Substitutions in an antibody Fv against an archaeal DUF2283 protein

The target, a DUF2283 domain-containing protein from Archaea, possibly one domain of it: MDVKTKIYYDKDYDQLLISQKQENEKIKHNFMFDDFTISLTGSGKIVAIEVFSASEYLDEMGINSKTLENIQSAEIIIEPKRDFIFIGFMIHSNLITKEGQIRVPLATLPRDYIKA

The starting antibody Fv: VH: QVQLVQSGAEVKKPGSSVKVSCKASGGSFDNSANSWVRQAPGQGLEWMGGIIPYFDIINYAQKFQGRVTITADESTSTAYMELSSLRSEDTAVYYCARNDGMTLGGPLQYWGRGTLVTVSS VL: DIQMTQSPSTLSASVGDRVTITCRASEGIKYPFAWYQQKPGKAPKLLIYKDSNLESGVPSRFSGSRSGTEFTLTISSLQPDDFATYYCQQRSGGQNTFGGGTKVEIK

Predicted complex (target, then binder):
Amino acid sequence: MDVKTKIYYDKDYDQLLISQKQENEKIKHNFMFDDFTISLTGSGKIVAIEVFSASEYLDEMGINSKTLENIQSAEIIIEPKRDFIFIGFMIHSNLITKEGQIRVPLATLPRDYIKA
Amino acid sequence: QVQLVQSGAEVKKPGSSVKVSCKASGGSFDNSANSWVRQAPGQGLEWMGGIIPYFDIINYAQKFQGRVTITADESTSTAYMELSSLRSEDTAVYYCARNDGMTLGGPLQYWGRGTLVTVSS
Amino acid sequence: DIQMTQSPSTLSASVGDRVTITCRASEGIKYPFAWYQQKPGKAPKLLIYKDSNLESGVPSRFSGSRSGTEFTLTISSLQPDDFATYYCQQRSGGQNTFGGGTKVEIK
């Protein structure tokens, strides 16, 4: 069974939430960096992200408030890299698809959360 | 009409733990954000963390990370906050609060009456 | 980390006075701001959200504004029901921070 991505945009607070957390998984840690929060399981698996000031942050990628207010679905890809964690996402809004990415430098994470 | 009913006052010894409950009625429990805010006697408000039950996503305030555990039970529409390794400085009224949007930083529209936790030897 | 300074800590005023309470951030804040009222023995009550929007049921004598790093709650004509403690709230990176509070007392 494929994991269903949950997505929510709060237009009043300009906050985007994307989650691939399964019911049998538990968030043990969260880490906040600048305009986003990453939620991790006890094994260090990233299962959710929150993007604050999302329309402003994502505007350079063509993801504006109109796109965010009309989200139908999304997909998320999380890839550990040498010096950062790559978080790529696709947002399906009406008849268009937009892509975004977030890069989290590993140097900004507490040592207890660095497992990749 | 959203109502938040908190568990009763507790007296605890230093080093122990306390778990406070907050049962919600009205609105959508899953599609809301539940926050915990405490207030020591004569002091201001201090946000401890919150949960969005639909996502089971939890944000802890930095000061309390490692000592606080926030959970939710969707089947009973109840949020929980557990604070461990209690000290006398943890004597406070603990409020649950709710925002009908799914944002942990949103306005705290609804408040429980508070739960007094007294930590004394 | 953004520090919030709420001033004054205590304010004495008479019914009918114009009252101004200020929260100042140590650096620029781009997130929405909120104000709460709390009476002794009671839970806080939301007054203002998103900088200047009045919560349902809040009298129009309350207003909120933002200028740079300064956030202001104004009560245009203080009423007996307004003697209370007021808290500002800001959010940064998923962390919520309350100001230290302003107690409005009868003169």

The site lay mostly on the target's strands, where Tyr8, Leu17, Met32 and Phe52 offered hydrophobic surface. Asp10, Asp12, Asp35 and Glu50 supplied negative charge, and Lys6 and Lys21 positive charge. Antibody residues are marked VH or VL and numbered sequentially along each chain; unmarked residues belong to the target. All structures and outcomes here were computed, and none was measured in an assay.

1. The first variant changed VH isoleucine 58 to threonine and VH glycine 101 to arginine. The isoleucine's backbone had hydrogen-bonded to Asn30, while the glycine had only grazed Tyr8 and Asp10. The variant ranked better and became the working design. VH Thr58 kept the backbone bond, and VH Arg101 formed salt bridges with Asp10 and Asp12 and lay against Tyr13. Placing a positive charge beside these acids probably helped, although neither substitution was tested alone.

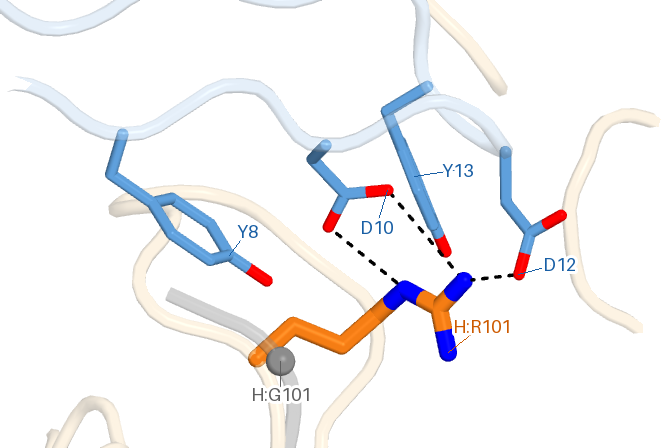
VH glycine 101 to arginine beside Tyr8, Asp10, Asp12 and Tyr13, with the old side chain gray, the new one orange and target residues blue. Dashes in these pictures mark polar contacts in a single prediction; only those that persist from model to model count as bonds in the text.

2. Next came VL proline 32 to asparagine and VL glycine 93 to serine. The proline had rested on Tyr13, and the glycine had brushed Met32. Predicted affinity was essentially unchanged, so the working design stayed. VL Ser93 packed against Met32 and hydrogen-bonded to Asp34 and Thr37, but VL Asn32 scarcely reached Tyr13. Gain and loss may have cancelled.

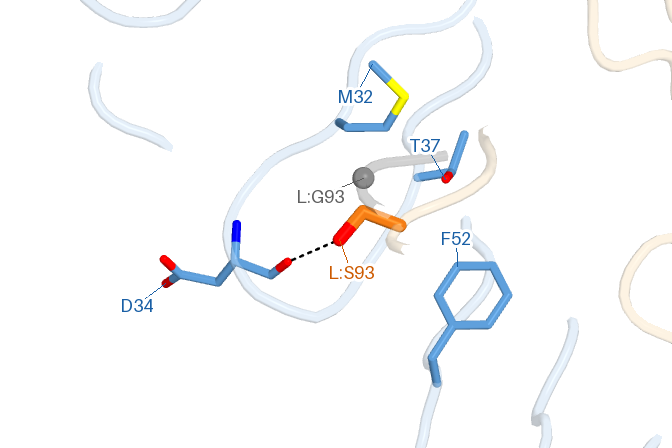
VL glycine 93 to serine near Met32, Asp34, Thr37 and Phe52, with the old binder laid onto the new pose.

3. This variant combined VH isoleucine 57 to methionine with VH threonine 103 to glycine. The isoleucine had contacted Leu17, Ile27 and Ala48, and the threonine had hydrogen-bonded to Gln15. It was inferior by the score and was dropped. VH Met57 kept the same neighbors, whereas VH Gly103 lost the bond and only skimmed Glu50. Emptying that position was the likelier cost.

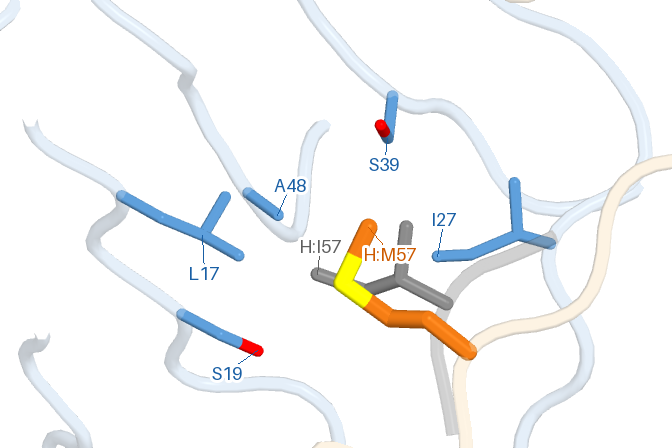
VH isoleucine 57 to methionine among Leu17, Ser19, Ile27, Ser39 and Ala48.

4. VL glycine 93 to serine returned, now with VL glycine 94 to asparagine. The former glycine had brushed Met32; the latter had no lasting contact. The ranking held about level, and neither was kept. VL Asn94 reached Asn30, but this time VL Ser93 hardly met Met32, suggesting that its earlier contacts were not dependable.

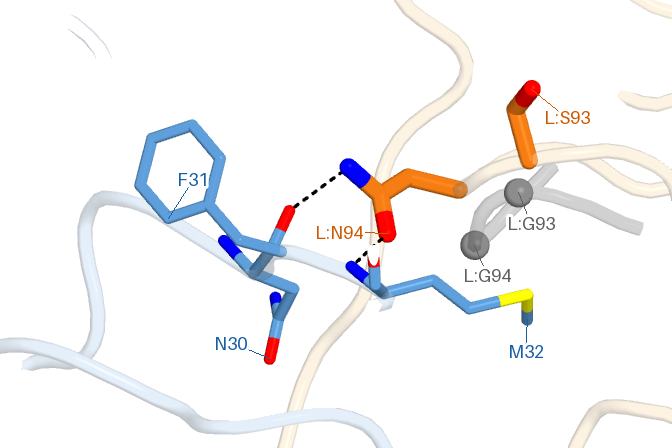
VL glycine 93 to serine and VL glycine 94 to asparagine near Asn30, Phe31 and Met32.

5. VH threonine 103 to leucine replaced the partner of Gln15, while VL glycine 94 to asparagine again altered a residue without steady contacts. Predicted affinity increased, making this the working design. VH Leu103 packed against Asp10, Tyr13 and Gln15, and VL Asn94 hydrogen-bonded to the backbone of Asn30. Since the asparagine had brought no gain in variant 4, leucine's fuller packing was a plausible cause, though the two may have acted together.

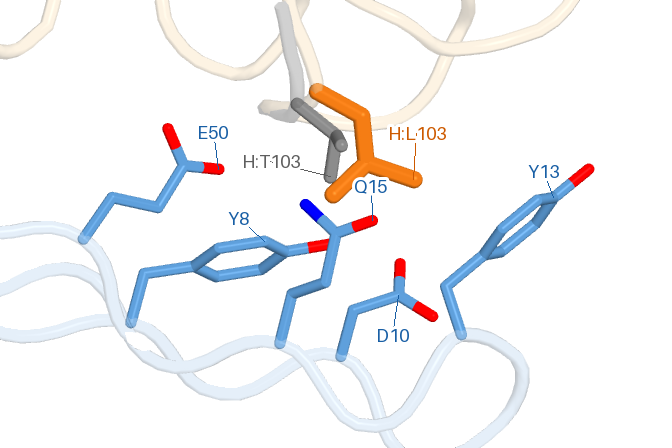
VH threonine 103 to leucine amid Tyr8, Asp10, Tyr13, Gln15 and Glu50.

6. The substitutions were VH tyrosine 54 to proline and VH aspartate 56 to tyrosine. The original tyrosine had lain along Lys6, and the aspartate had formed a salt bridge with Lys21. The variant ranked worse and was set aside. Backbone hydrogen bonds to both lysines survived, and VH Tyr56 touched Lys21 and Glu23. That apparently did not make up for losing the salt bridge and the packing on Lys6.

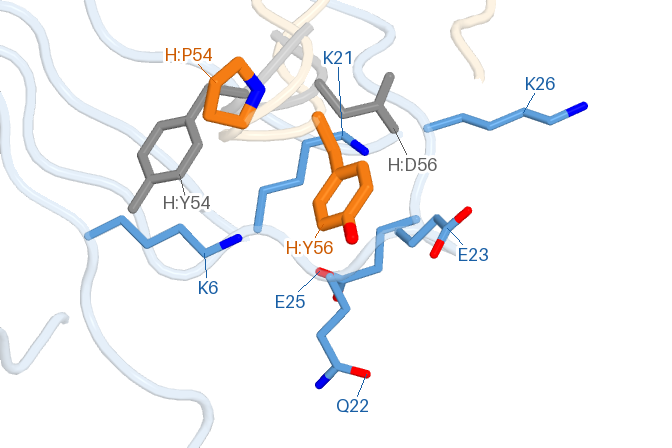
VH aspartate 56 to tyrosine and VH tyrosine 54 to proline near Lys6, Lys21, Glu23 and Glu25.

7. VH methionine 102 to valine was paired with VL arginine 91 to tyrosine. The methionine had leaned on Tyr8, while the arginine had paired with Glu50 and contacted Phe52. Predicted affinity decreased sharply, and the pair was discarded. VH Val102 still met Tyr8, but VL Tyr91 contacted Tyr13 in place of the arginine's partners. Leaving Glu50 without that countercharge may have been costly.

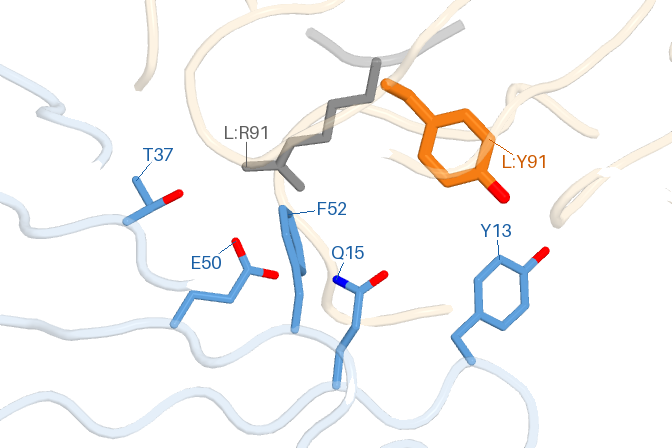
VL arginine 91 to tyrosine near Tyr13, Gln15, Thr37, Glu50 and Phe52.

8. Here the changes were VH phenylalanine 55 to tryptophan and VH arginine 101 to leucine. The phenylalanine had nestled among Lys6, Ile7, Tyr8, Leu17 and Ser19, and the arginine had bridged Asp10 and Asp12. The result was far inferior by the score and was not kept. The complex could not be placed reliably, leaving no contacts to interpret. A bulkier ring, the missing charge or both could have been responsible.

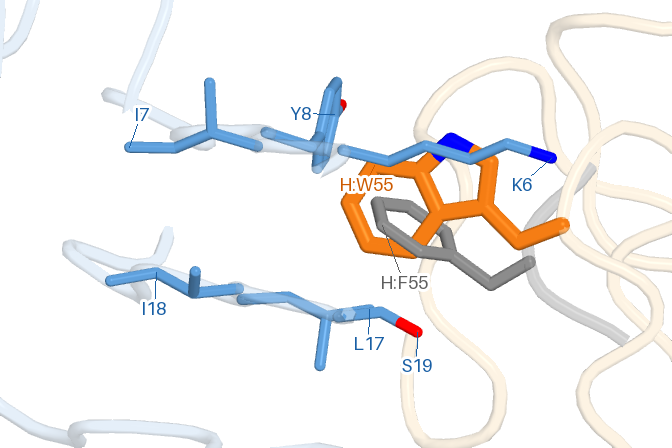
VH phenylalanine 55 to tryptophan with Lys6, Ile7, Tyr8, Leu17 and Ser19.

9. VH phenylalanine 55 to glycine removed the ring between Tyr8 and Leu17, and VL arginine 91 to serine shortened the partner of Glu50 and Phe52. This ranked worse, leaving the working design in place. VH Gly55 made only glancing contacts, and VL Ser91 made no stable ones. VH Tyr54 also lost its bond to Lys6 and VH Ile57 its contact with Leu17, suggesting that the ring had helped seat its loop.

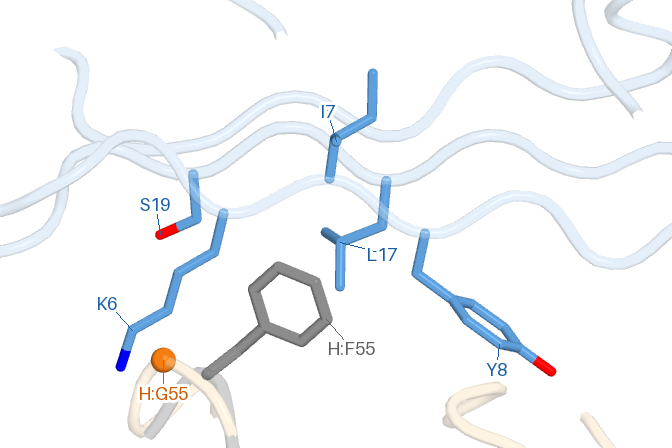
VH phenylalanine 55 to glycine beside Lys6, Ile7, Tyr8, Leu17 and Ser19.

10. The next pair was VL glycine 93 to glutamate and VL asparagine 94 to threonine. The glycine had grazed Met32, and the asparagine had bonded to the Asn30 backbone. The score showed no real difference, and neither was adopted. VL Glu93 packed on Met32, while VL Thr94 gave up the hydrogen bond but touched Asn30 and Phe31. This stretch of loop seemed tolerant of different side chains.

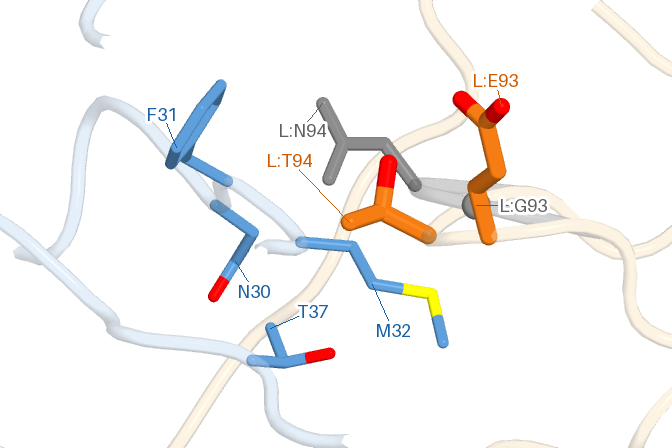
VL asparagine 94 to threonine and VL glycine 93 to glutamate near Asn30, Phe31, Met32 and Thr37.

11. VH isoleucine 57 to leucine accompanied VL tyrosine 31 to phenylalanine. The isoleucine had contacted Leu17 and Ile27, and the tyrosine Met32 and Phe52. The variant was superior by the score and became the working design. Both new residues kept those partners; nearby, VL Lys30 gained a bond to the Asp34 backbone and VL Arg91 left Phe52. These contacts did not clearly explain the gain, though a subtly better hydrophobic fit was possible.

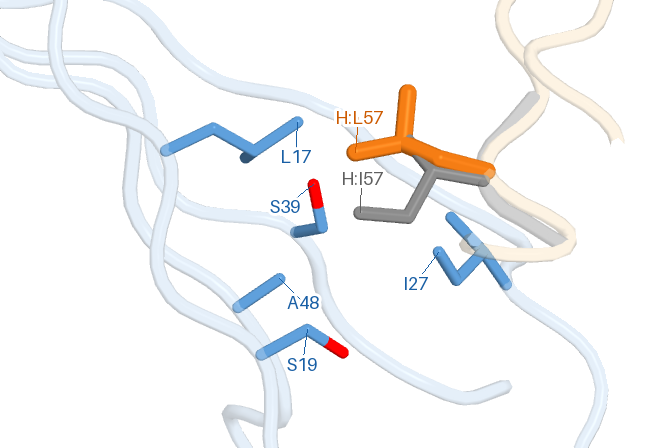
VH isoleucine 57 to leucine among Leu17, Ser19, Ile27, Ser39 and Ala48.

12. VH phenylalanine 55 to tyrosine added a hydroxyl to the ring beside Ile7, Tyr8 and Leu17, while VH aspartate 56 to phenylalanine replaced the acid facing Lys21. Predicted affinity decreased greatly, and both were rejected. VH Tyr55 retained most contacts but lost Ile7. VH Phe56 touched Lys21 and Glu23 without a salt bridge, echoing variant 6. The missing charge probably mattered, and the hydroxyl may also have fitted poorly.

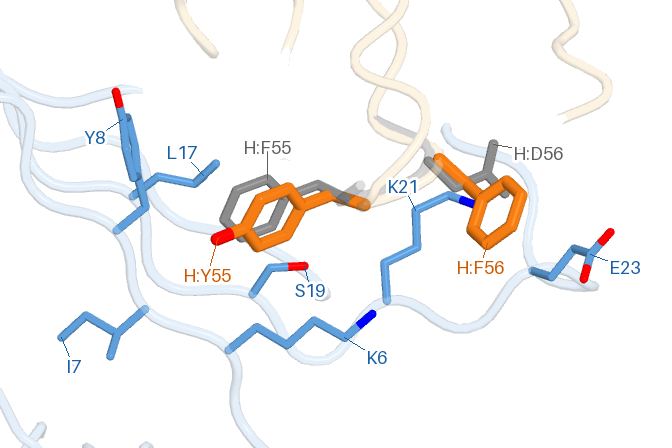
VH phenylalanine 55 to tyrosine and VH aspartate 56 to phenylalanine near Lys6, Tyr8, Leu17, Lys21 and Glu23.

13. VH phenylalanine 55 to tryptophan was tried with VH leucine 103 to aspartate. The phenylalanine had covered the patch around Tyr8 and Leu17, and the leucine had packed on Asp10, Tyr13 and Gln15. The variant ranked far worse and was abandoned. VH Trp55 kept the old ring's contacts. VH Asp103 hydrogen-bonded to Gln15 but sat close to Glu50, so charge repulsion was a likely contributor, although the tryptophan could not be cleared.

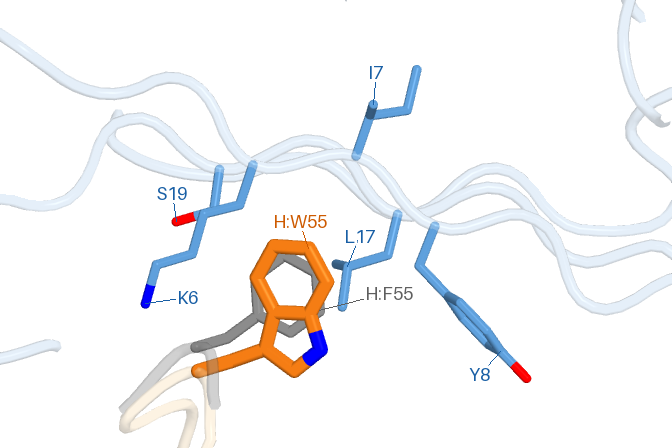
VH phenylalanine 55 to tryptophan against Lys6, Ile7, Tyr8, Leu17 and Ser19.

14. This variant introduced VH asparagine 59 to threonine and VL phenylalanine 31 to isoleucine. The asparagine had hydrogen-bonded to Asn30, and the phenylalanine had spanned Met32 and Phe52. Predicted affinity decreased, so the working design stood. VH Thr59 lost the bond, and VL Ile31 kept only Phe52. Both replacements seemed too short to reach as the originals had.

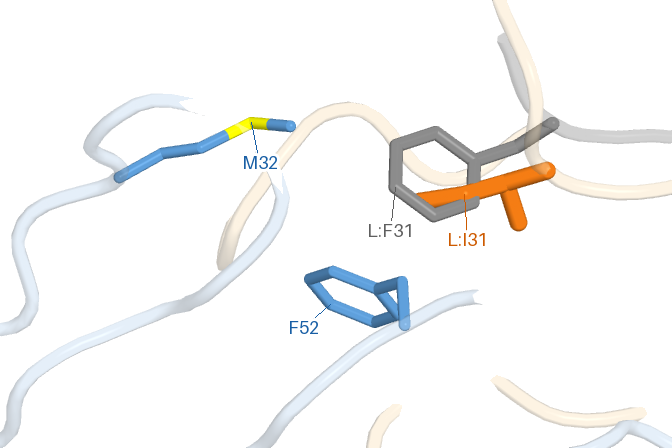
VL phenylalanine 31 to isoleucine beside Met32 and Phe52.

15. VH phenylalanine 55 to serine and VH arginine 101 to asparagine replaced the ring by Tyr8 and Leu17 and the charge by Asp10 and Asp12. By the score the variant was far inferior, and it went no further. VH Ser55 made only faint contacts, and VH Asn101 offered a hydrogen bond to Asp10 in place of the salt bridges. Small polar groups apparently could not supply the lost packing and charge.

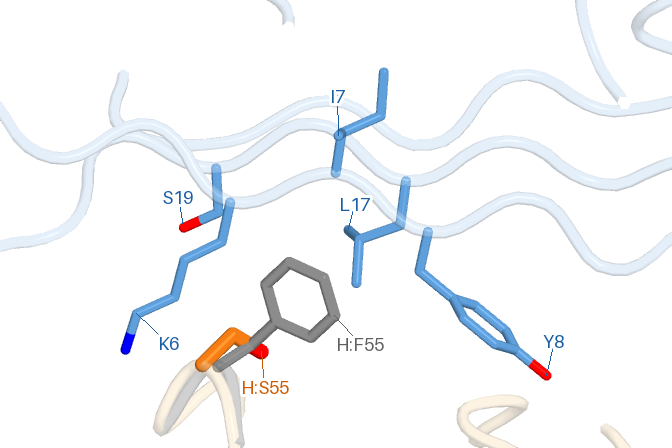
VH phenylalanine 55 to serine near Lys6, Ile7, Tyr8, Leu17 and Ser19.

16. VH leucine 57 to proline came with VL lysine 50 to arginine. The leucine had packed on Leu17 and Ile27, while the lysine had touched Tyr13 and bonded to the Asp12 backbone. The pair ranked much worse and was not retained. VL Arg50 contacted Asp12 and Tyr13 without that bond, and VH Pro57 scarcely reached the leucine's partners. VH Asn59 also lost its bond to Asn30, so proline may have distorted the loop.

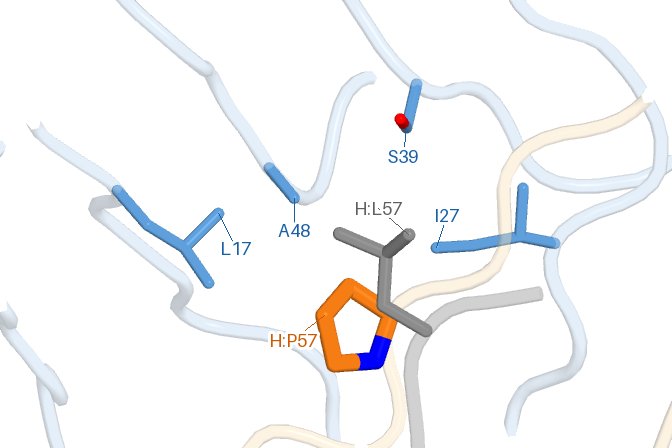
VH leucine 57 to proline near Leu17, Ile27, Ser39 and Ala48.

The best design overall was variant 11, which ranked far better than the start and had a confidently predicted interface. It carried VH Leu57, Thr58, Arg101 and Leu103, together with VL Phe31 and Asn94.

Its sequence: VH: QVQLVQSGAEVKKPGSSVKVSCKASGGSFDNSANSWVRQAPGQGLEWMGGIIPYFDLTNYAQKFQGRVTITADESTSTAYMELSSLRSEDTAVYYCARNDRMLLGGPLQYWGRGTLVTVSS VL: DIQMTQSPSTLSASVGDRVTITCRASEGIKFPFAWYQQKPGKAPKLLIYKDSNLESGVPSRFSGSRSGTEFTLTISSLQPDDFATYYCQQRSGNQNTFGGGTKVEIK

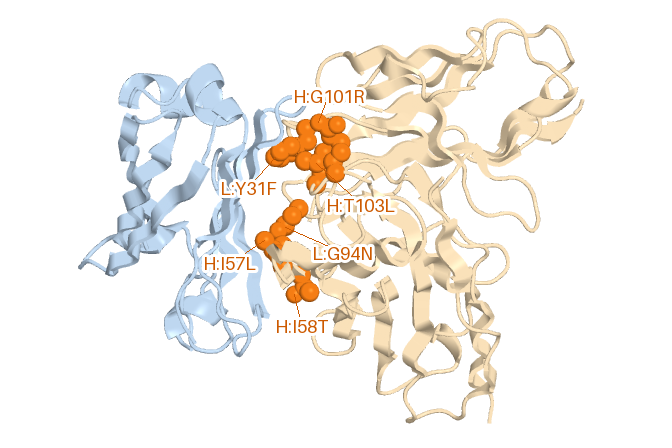
The whole final complex, with the target pale blue, the binder pale orange and side chains that differ from the start as orange spheres.

Because substitutions came in pairs, the preferences at single positions remain inferences. The predictions favor hydrophobic side chains of well-matched size: phenylalanine at VH 55 against Tyr8 and Leu17, leucine at VH 57 against Leu17 and Ile27, leucine at VH 103 beside Tyr13, and phenylalanine at VL 31 across Met32 and Phe52. Around them they favor complementary polar groups: VH Arg101 for Asp10 and Asp12, VH Asp56 for Lys21, VL Arg91 near Gln15 and Glu50, and VH Asn59 for Asn30. VL 93 and 94 appear more forgiving. The predictions argue against shrinking or enlarging VH Phe55, removing those charges, putting an acid at VH 103 near Glu50, and placing proline at VH 54 or 57.